Engineer: The target is a CARD domain-containing protein from Amniota: IDARDKQVLRSLRLELGAELLVEGLIIQYLYQEEILTENHVEVIKSQVTNHRKTMMFLDILPTRGPKAFDTFLDSLQAFPWIKEKLEKKRKETVPEDPAGDEEAYDL
The starting nanobody is: QVQLQESGGGLVQAGGSLRLSCAASGSISIIYTMGWYRQAPGKEREFVATILLSGTTHYADSVKGRFTISRDNAKNTVYLQMNSLKPEDTAVYYCAVIVELEDDPGVYYLYWGQGTQVTVSS

Folding the sequences together gives this model.
């Protein structure tokens, strides 16, 4: 996924770890949509706590291509408060070079 | 496997109050969330409020400050106190729960109630 979406996931990581449950509908939907492989699903399921399952999922998701973030949002029907927070944070985060903002690159 | 029984809907004048209740029963190991959604005629179902097992609450912006969610874990029951009701609150209100079932540990399921009508007259 792109740098903006990675930053969104990073900024909400603790909150996602506290409130999101990924086993069941979320990981099965992402498997169905070909974002997660069977091996990814098995690794997530093998974690011993819901927190560790969510952390493993959040480590894998950024590696899964350009559709991964939007597909994850689509999987959040049971967690609408989380979906809304992710969408709001995404809008507040400056996209990497979408409009040629020269100030973002001045070091 | 899970049954949700909703009550407390009805007709009320604008500015009035109602209290919704929903009791969950069945082969439940853990009720992680208990919450409320609503659907007005011709609109998609929208989130209203949820309360997690920890006691943490989340509300839709449209109801913050007017609605209060609470749960009684001993009775597996969630309540929605709706104050300062407006005509735009008119909808069918659905109870929803995220649960772990006794026969499928580690997996969480979403169950829905049948809905209760709330009508707010101007």
């Amino acid at each position: 996924i792109d740098a903006r979406d990675k930053q969104v996931l990073r900024s909400l990581r603790l909150e996602l770890g506290a409130e999101l449950l990924v086993e069941g509908l979320i990981i099965q939907y992402l498997y169905q949509e070909e974002i997660l492989t069977e091996n990814h699903v098995e690794v997530i399921k093998s974690q011993v706590t819901n927190h560790r399952k969510t952390m493993m999922f959040l480590d894998i998701l950024p590696t899964r291509g350009p559709k991964a973030f939007d597909t994850f949002l689509d999987s959040l029907q049971a967690f609408p408060w989380i979906k809304e927070k992710l969408e709001k944070k995404r809008k507040e985060t400056v996209p990497e070079d979408p409009a040629g903002d020269e100030e973002a690159y001045d070091l | 496997q899970v049954q949700l029984q909703e009550s407390g809907g009805g007709l009320v004048q604008a500015g009035g109050s109602l209290r919704l209740s929903c009791a969950a029963s069945g082969s439940i190991s853990i009720i992680y969330t208990m919450g409320w959604y609503r659907q007005a005629p011709g609109k998609e179902r929208e989130f209203v409020a949820t309360i997690l097992l920890s006691g943490t609450t989340h509300y839709a912006d449209s109801v913050k400050g007017r609605f209060t969610i609470s749960r009684d874990n001993a009775k597996n029951t969630v309540y929605l106190q709706m104050n300062s009701l407006k005509p735009e609150d008119t909808a069918v209100y659905y109870c929803a729960v995220i649960v772990e079932l006794e026969d499928d540990p580690g997996v969480y399921y979403l169950y829905w109630g049948q809905g209760t009508q709330v009508t707010v007259s101007s």

Analyst: The structures and binding effects here, however plausible, are predictions and not measurements.

Engineer: Numbering each chain sequentially, would you expect the binder mutations Thr50→Arg and Tyr108→Leu to loosen its hold?

Analyst: Yes, the predicted hold loosens greatly. In the parent, CDR2's Thr50 rests against target Trp81, while CDR3's Tyr108 touches target Leu21 and hydrogen-bonds to target Asn50. The mutant cannot be placed reliably, so neither mutation can be singled out.

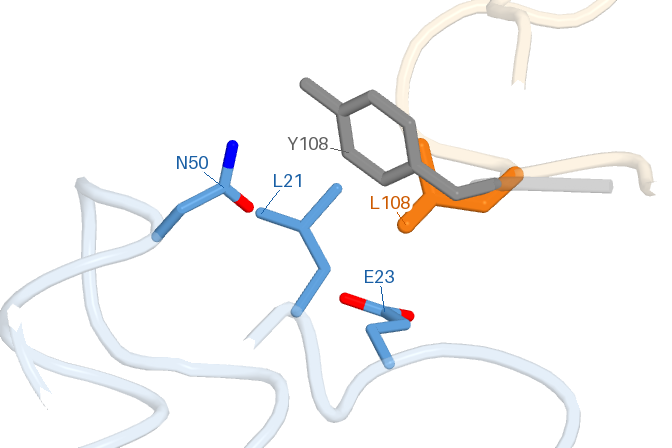
Tyr108→Leu overlaid on the parent's pose, with the old side chain gray, the new one orange, and target Leu21, Glu23 and Asn50 blue. Here and below, any dashes link polar atoms that lie close in one sampled model; some don't hold up in repeat predictions, and the text doesn't count them.

Engineer: After Ile98→Leu and Tyr108→Asn, does binding go down?

Analyst: No, predicted binding goes up. In CDR3, Leu98 keeps isoleucine's contacts with target Ala78 and Phe79. Asn108 still touches target Leu21 but trades target Asn50 for hydrogen bonds to the target's Glu23 backbone, which may anchor the loop. This mutant becomes the parent.

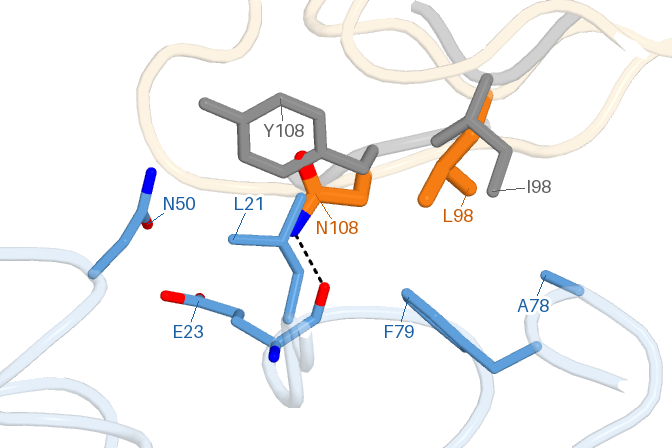
Tyr108→Asn and Ile98→Leu beside target Leu21, Glu23, Asn50, Ala78 and Phe79.

Engineer: I'm worried Leu98→Ile, Glu102→Gly and Asn108→Tyr might hurt binding. Should I be?

Analyst: Yes, binding is predicted to worsen. This reverses both earlier mutations, regaining the hydrogen bond to target Asn50 from position 108 but losing those to target Glu23. Binder position 102 makes no lasting contact either way.

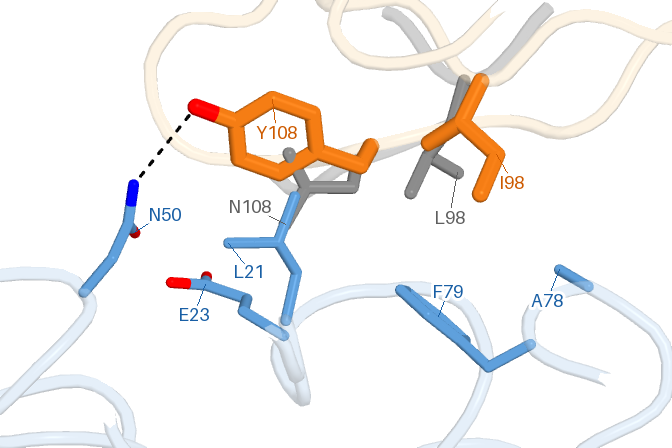
Asn108→Tyr and Leu98→Ile beside target Leu21, Glu23, Asn50, Ala78 and Phe79.

Engineer: Do Thr50→Ile and His58→Phe weaken or strengthen binding?

Analyst: They weaken predicted binding sharply, leaving no dependable pose. Both parent CDR2 residues lie against target Trp81, and His58 hydrogen-bonds to target Glu19 and Trp81. Phenylalanine's ring cannot form those bonds, a plausible part of the loss.

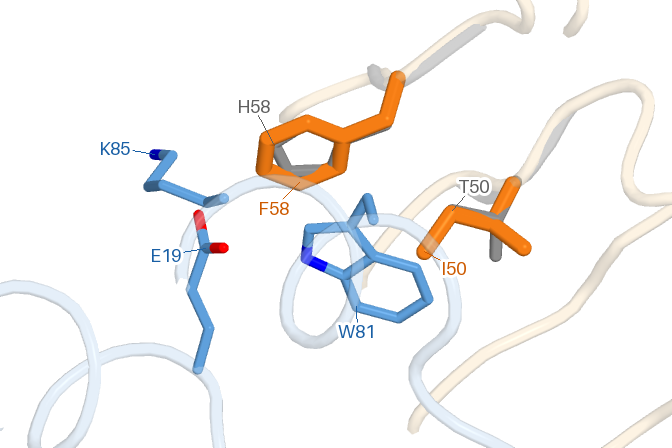
His58→Phe and Thr50→Ile overlaid on the parent's pose, with target Glu19, Trp81 and Lys85.

Engineer: Does the mutant with Thr50→Leu and Leu52→Ile outperform the parent?

Analyst: No, it is predicted to underperform. Leu50 reaches target Pro80 as well as Trp81, but Ile52 loses contact with target Glu19, and binder His58 loses its hydrogen bond there. CDR2 seems sensitive to side-chain shape.

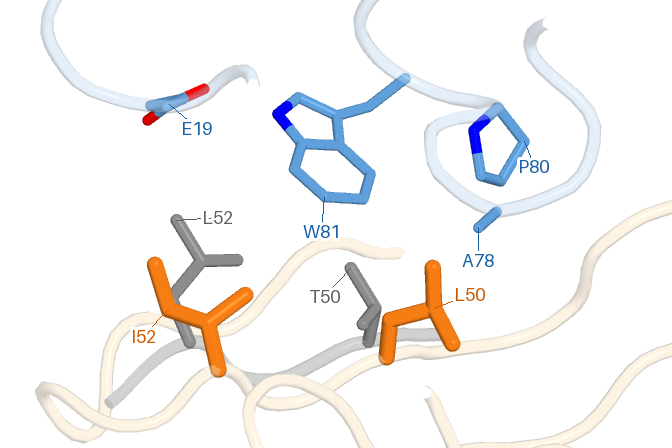
Thr50→Leu and Leu52→Ile beside target Glu19, Ala78, Pro80 and Trp81.

Engineer: With Thr57→Lys and Asn108→Tyr, would you call the binder stronger or weaker?

Analyst: Neither; predicted binding is comparable, and the parent stays. Binder position 57 has no stable target contact. Tyr108 loses the bonds to target Glu23, while the binder's Tyr32 switches its hydrogen bond from target Asn50 to the target's Glu19 backbone. This hints that Leu98 contributed to the earlier gain.

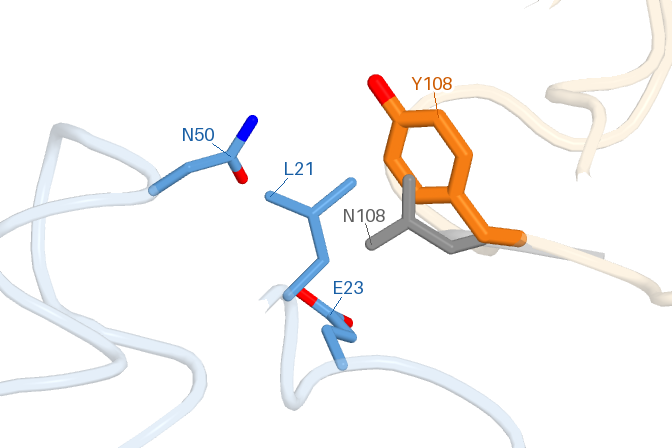
Asn108→Tyr beside target Leu21, Glu23 and Asn50.

Engineer: Would you expect Thr56→Ser, Asp104→Ser and Asn108→Ser to loosen the hold?

Analyst: Yes, the modelled hold loosens. Binder positions 56 and 104 have little or no contact. Ser108 keeps one bond to target Glu23 but loses the other, along with target Leu21, so serine may be too short here.

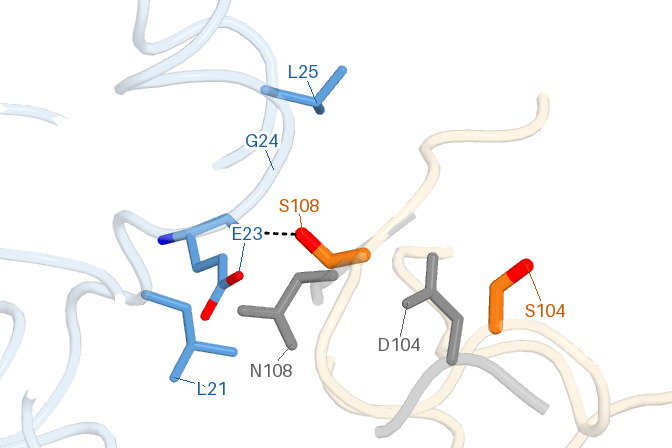
Asn108→Ser and Asp104→Ser with target Leu21, Glu23, Gly24 and Leu25.

Engineer: After Asn108→Gln and Leu110→Tyr, does binding drop?

Analyst: Yes, it is predicted to drop. The longer Gln108 bonds to target Asn50 instead of Glu23. In CDR3, Tyr110 keeps target Ala78 and adds Leu25, so extra contact alone does not ensure a gain.

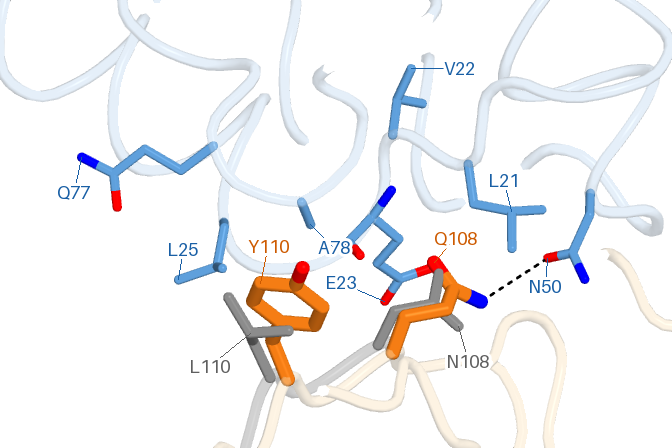
Asn108→Gln and Leu110→Tyr beside target Leu21, Glu23, Leu25, Asn50 and Ala78.

Engineer: Should I worry about Leu98→Ala and Gly106→Leu?

Analyst: Yes, binding is predicted to worsen greatly. Ala98 no longer reaches target Ala78 and Phe79, and Leu106 only grazes the target around Glu23 and Lys53. Lost hydrophobic contact or the loss of glycine's flexibility in CDR3 could be responsible.

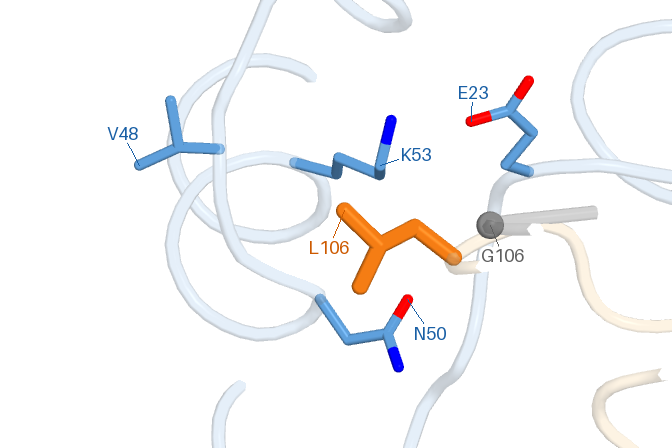
Gly106→Leu beside target Glu23, Val48, Asn50 and Lys53.

Engineer: Do Tyr32→Trp and Leu110→Ser weaken or strengthen binding?

Analyst: They weaken it in the prediction. In CDR1, Trp32 still meets target Leu21 but lacks tyrosine's hydrogen bond to target Asn50. Small, polar Ser110 hardly reaches target Ala78, which leucine covers.

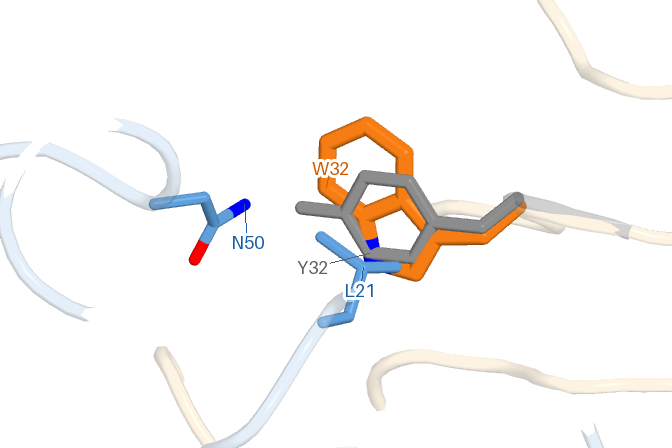
Tyr32→Trp beside target Leu21 and Asn50.

Engineer: Is it fair to say that Tyr32→Phe, Thr33→Ser and Leu110→Arg improve on the parent?

Analyst: No, this mutant is expected to underperform. Arg110 gains hydrogen bonds to target Gln77, but Phe32 lacks the hydroxyl for bonding to target Asn50, and Ser33 loses a faint contact with target Trp81.

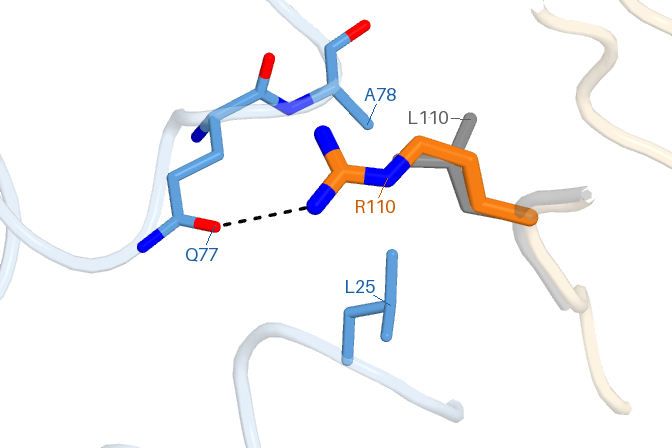
Leu110→Arg beside target Leu25, Gln77 and Ala78.

Engineer: Would Tyr32→Phe, Gly106→Arg and Leu110→Tyr give a stronger or weaker binder?

Analyst: Much weaker, as modelled. Phe32 again lacks the bond to target Asn50, and Arg106 merely brushes target Glu23 and Lys53. Tyr110 adds target Gln77, but binder Asn108 loses target Leu21 and its main-chain bond with Glu23, suggesting that CDR3 shifts.

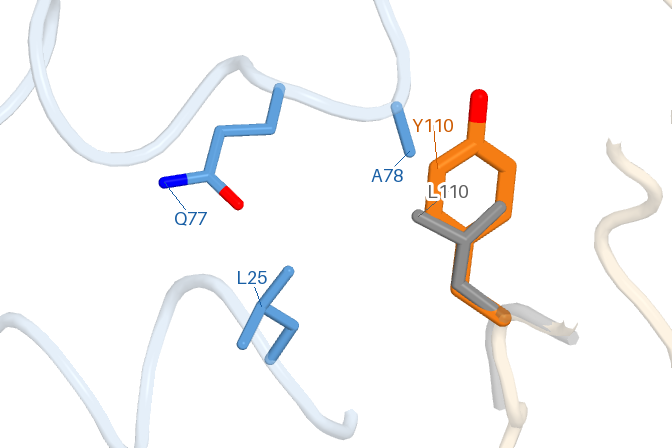
Leu110→Tyr beside target Leu25, Gln77 and Ala78.

Engineer: Would you expect Leu52→Phe and Gly106→Arg to loosen the hold?

Analyst: Yes, the predicted hold loosens greatly. The parent's Leu52 fits against target Glu19 and Trp81, where a ring might crowd, and Arg106 may constrain CDR3. With no trustworthy pose for the mutant, both ideas are conjecture.

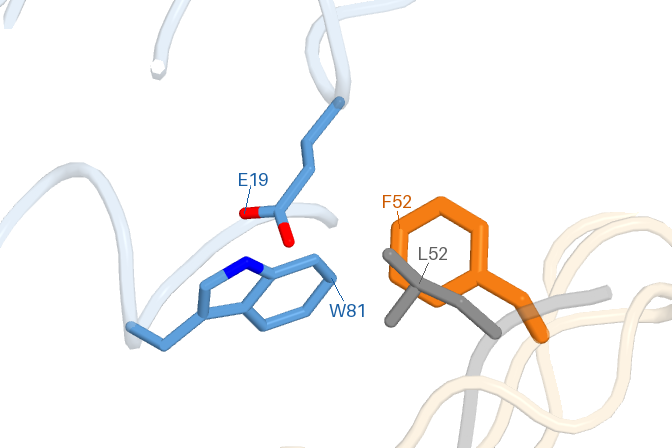
Leu52→Phe with target Glu19 and Trp81.

Engineer: After Thr33→Phe and Leu110→Met, does binding go down?

Analyst: Yes, computed binding goes down. Phe33 gains packing against target Phe79 and Trp81, and Met110 keeps target Ala78, so these contacts don't explain it. Binder Asn108 does lose its main-chain bond with target Glu23, which may contribute.

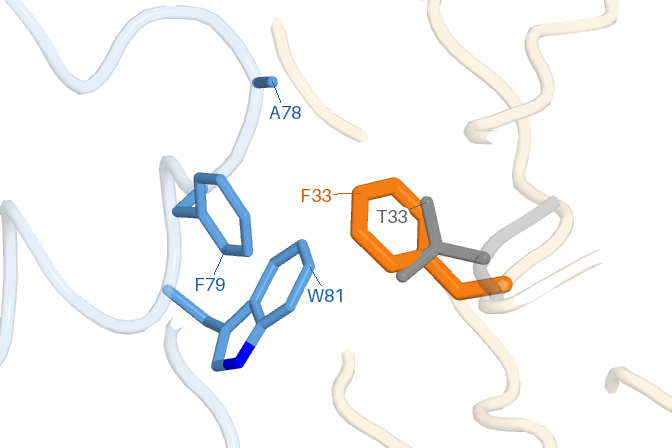
Thr33→Phe beside target Ala78, Phe79 and Trp81.

Engineer: Could Leu98→Gln, Val107→Arg and Asn108→Leu hurt binding?

Analyst: Yes, binding is predicted to worsen severely. Gln98 puts a polar amide against the target's nonpolar Ala78 and Phe79. Arg107 loses most of valine's contact with target Glu23 despite their opposite charges, and Leu108 keeps target Leu21 but makes no hydrogen bonds to the target.

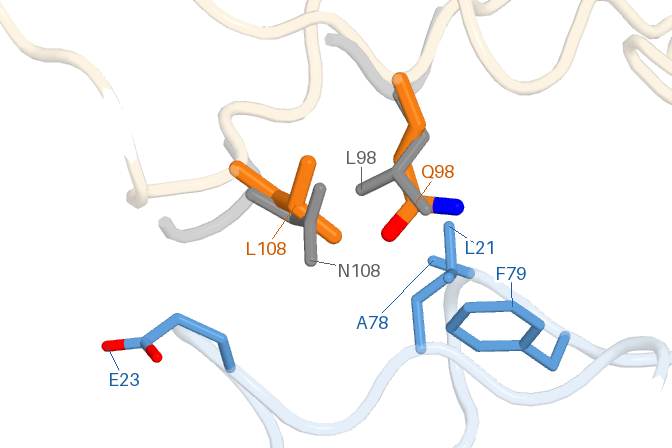
Asn108→Leu and Leu98→Gln beside target Leu21, Glu23, Ala78 and Phe79.

Engineer: Do Thr33→Ile, Leu52→Ala and Val107→Ser weaken or strengthen binding?

Analyst: They weaken predicted binding. Ile33 settles against target Phe79 and Trp81, but Ala52 gives up target Glu19 and Trp81, and Ser107 leaves target Glu23. Trimming these two side chains may cost more than the new packing returns.

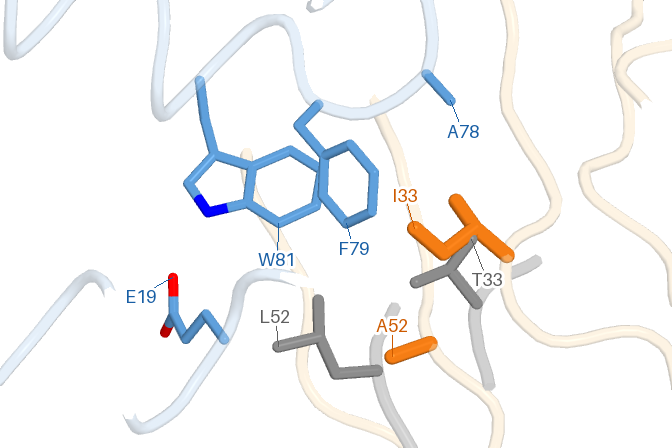
Thr33→Ile and Leu52→Ala beside target Glu19, Ala78, Phe79 and Trp81.

Engineer: Does the mutant with Thr33→Ser and Asn108→Lys outperform the parent?

Analyst: Yes, it is predicted to, and it becomes the parent. Lys108 keeps target Leu21 and the main-chain bond with target Glu23, and trades the other Glu23 bond for one to target Asn50. A long chain with a polar tip seems suited to this spot. Ser33 makes no lasting contact, though an indirect contribution remains possible.

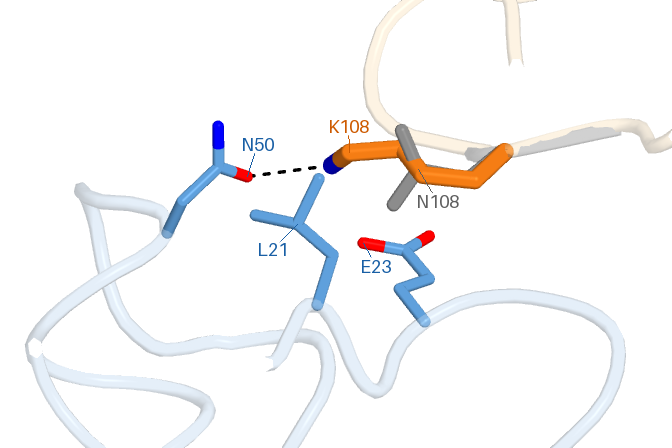
Asn108→Lys beside target Leu21, Glu23 and Asn50.

Engineer: With Leu98→Tyr and Leu110→Arg, would you call the binder stronger or weaker?

Analyst: Far weaker, by prediction. Tyr98 adds target Leu21 and Leu25, while Arg110 leaves Leu25 and bonds to the target's Gln77 backbone. Binder Lys108 loses target Leu21 and Glu23, and binder Val107 also loses Glu23. The bulky tyrosine may displace that stretch of CDR3.

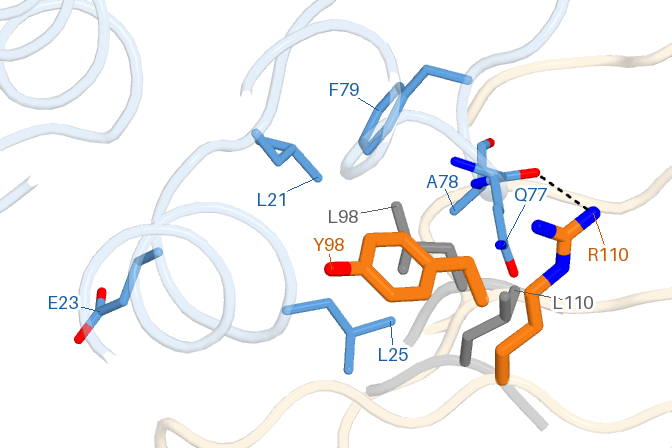
Leu98→Tyr and Leu110→Arg beside target Leu21, Glu23, Leu25, Gln77, Ala78 and Phe79.

Engineer: Would you expect Leu98→Val, Lys108→Trp and Leu110→Phe to loosen the hold?

Analyst: No, the predicted hold tightens, and all three are kept. Trp108 preserves lysine's contacts with target Leu21, Glu23 and Asn50 and adds packing against Asn50. Phe110 lies on target Gln77 and Ala78 but leaves Leu25, and binder Tyr32 moves its bond from target Asn50 to the Glu19 backbone. Val98 only skims the target, perhaps leaving room for the larger rings, though no mutation can take the credit alone.

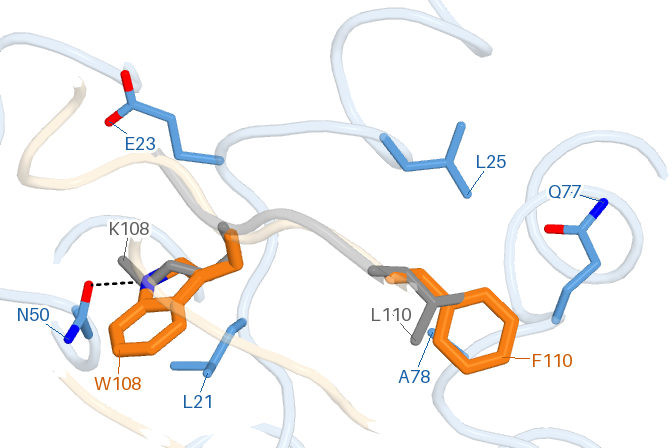
Lys108→Trp and Leu110→Phe beside target Leu21, Glu23, Leu25, Asn50, Gln77 and Ala78.

Engineer: Which design is best overall?

Analyst: That mutant, which is predicted to bind far better than the start. It differs from the start by Thr33→Ser, Ile98→Val, Tyr108→Trp and Leu110→Phe: QVQLQESGGGLVQAGGSLRLSCAASGSISIIYSMGWYRQAPGKEREFVATILLSGTTHYADSVKGRFTISRDNAKNTVYLQMNSLKPEDTAVYYCAVVVELEDDPGVWYFYWGQGTQVTVSS

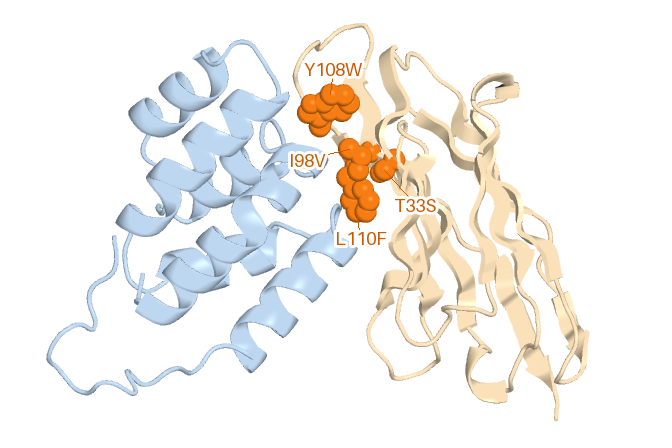
The final complex, with the target pale blue, the binder pale orange and the side chains that differ from the start as orange spheres.

Engineer: What does this target want from a binder?

Analyst: The predictions favor holding two patches together. Around target Glu19, Pro80 and Trp81, they favor the binder's framework rings Tyr37 and Phe47 alongside a compact Thr50, an aliphatic Leu52 and a hydrogen-bonding His58. Every mutant altering one of those three CDR2 residues fares worse, though none is a single mutation.

Around target Leu21, Glu23 and Asn50, they favor a residue at binder position 108 that both packs and hydrogen-bonds while its backbone pairs with Glu23, as tryptophan does. The binder's Tyr32 supplies a ring and a hydroxyl, Val107 rests on target Glu23, and a hydrophobic residue at 110 covers target Gln77 and Ala78. Binder position 98 does best with a moderate aliphatic side chain.

The predictions disfavor combinations that make binder position 98 tiny, polar or aromatic, enlarge position 33, or replace Tyr32, Gly106 or Val107. New contacts seem to help little when they disturb the hold on either patch.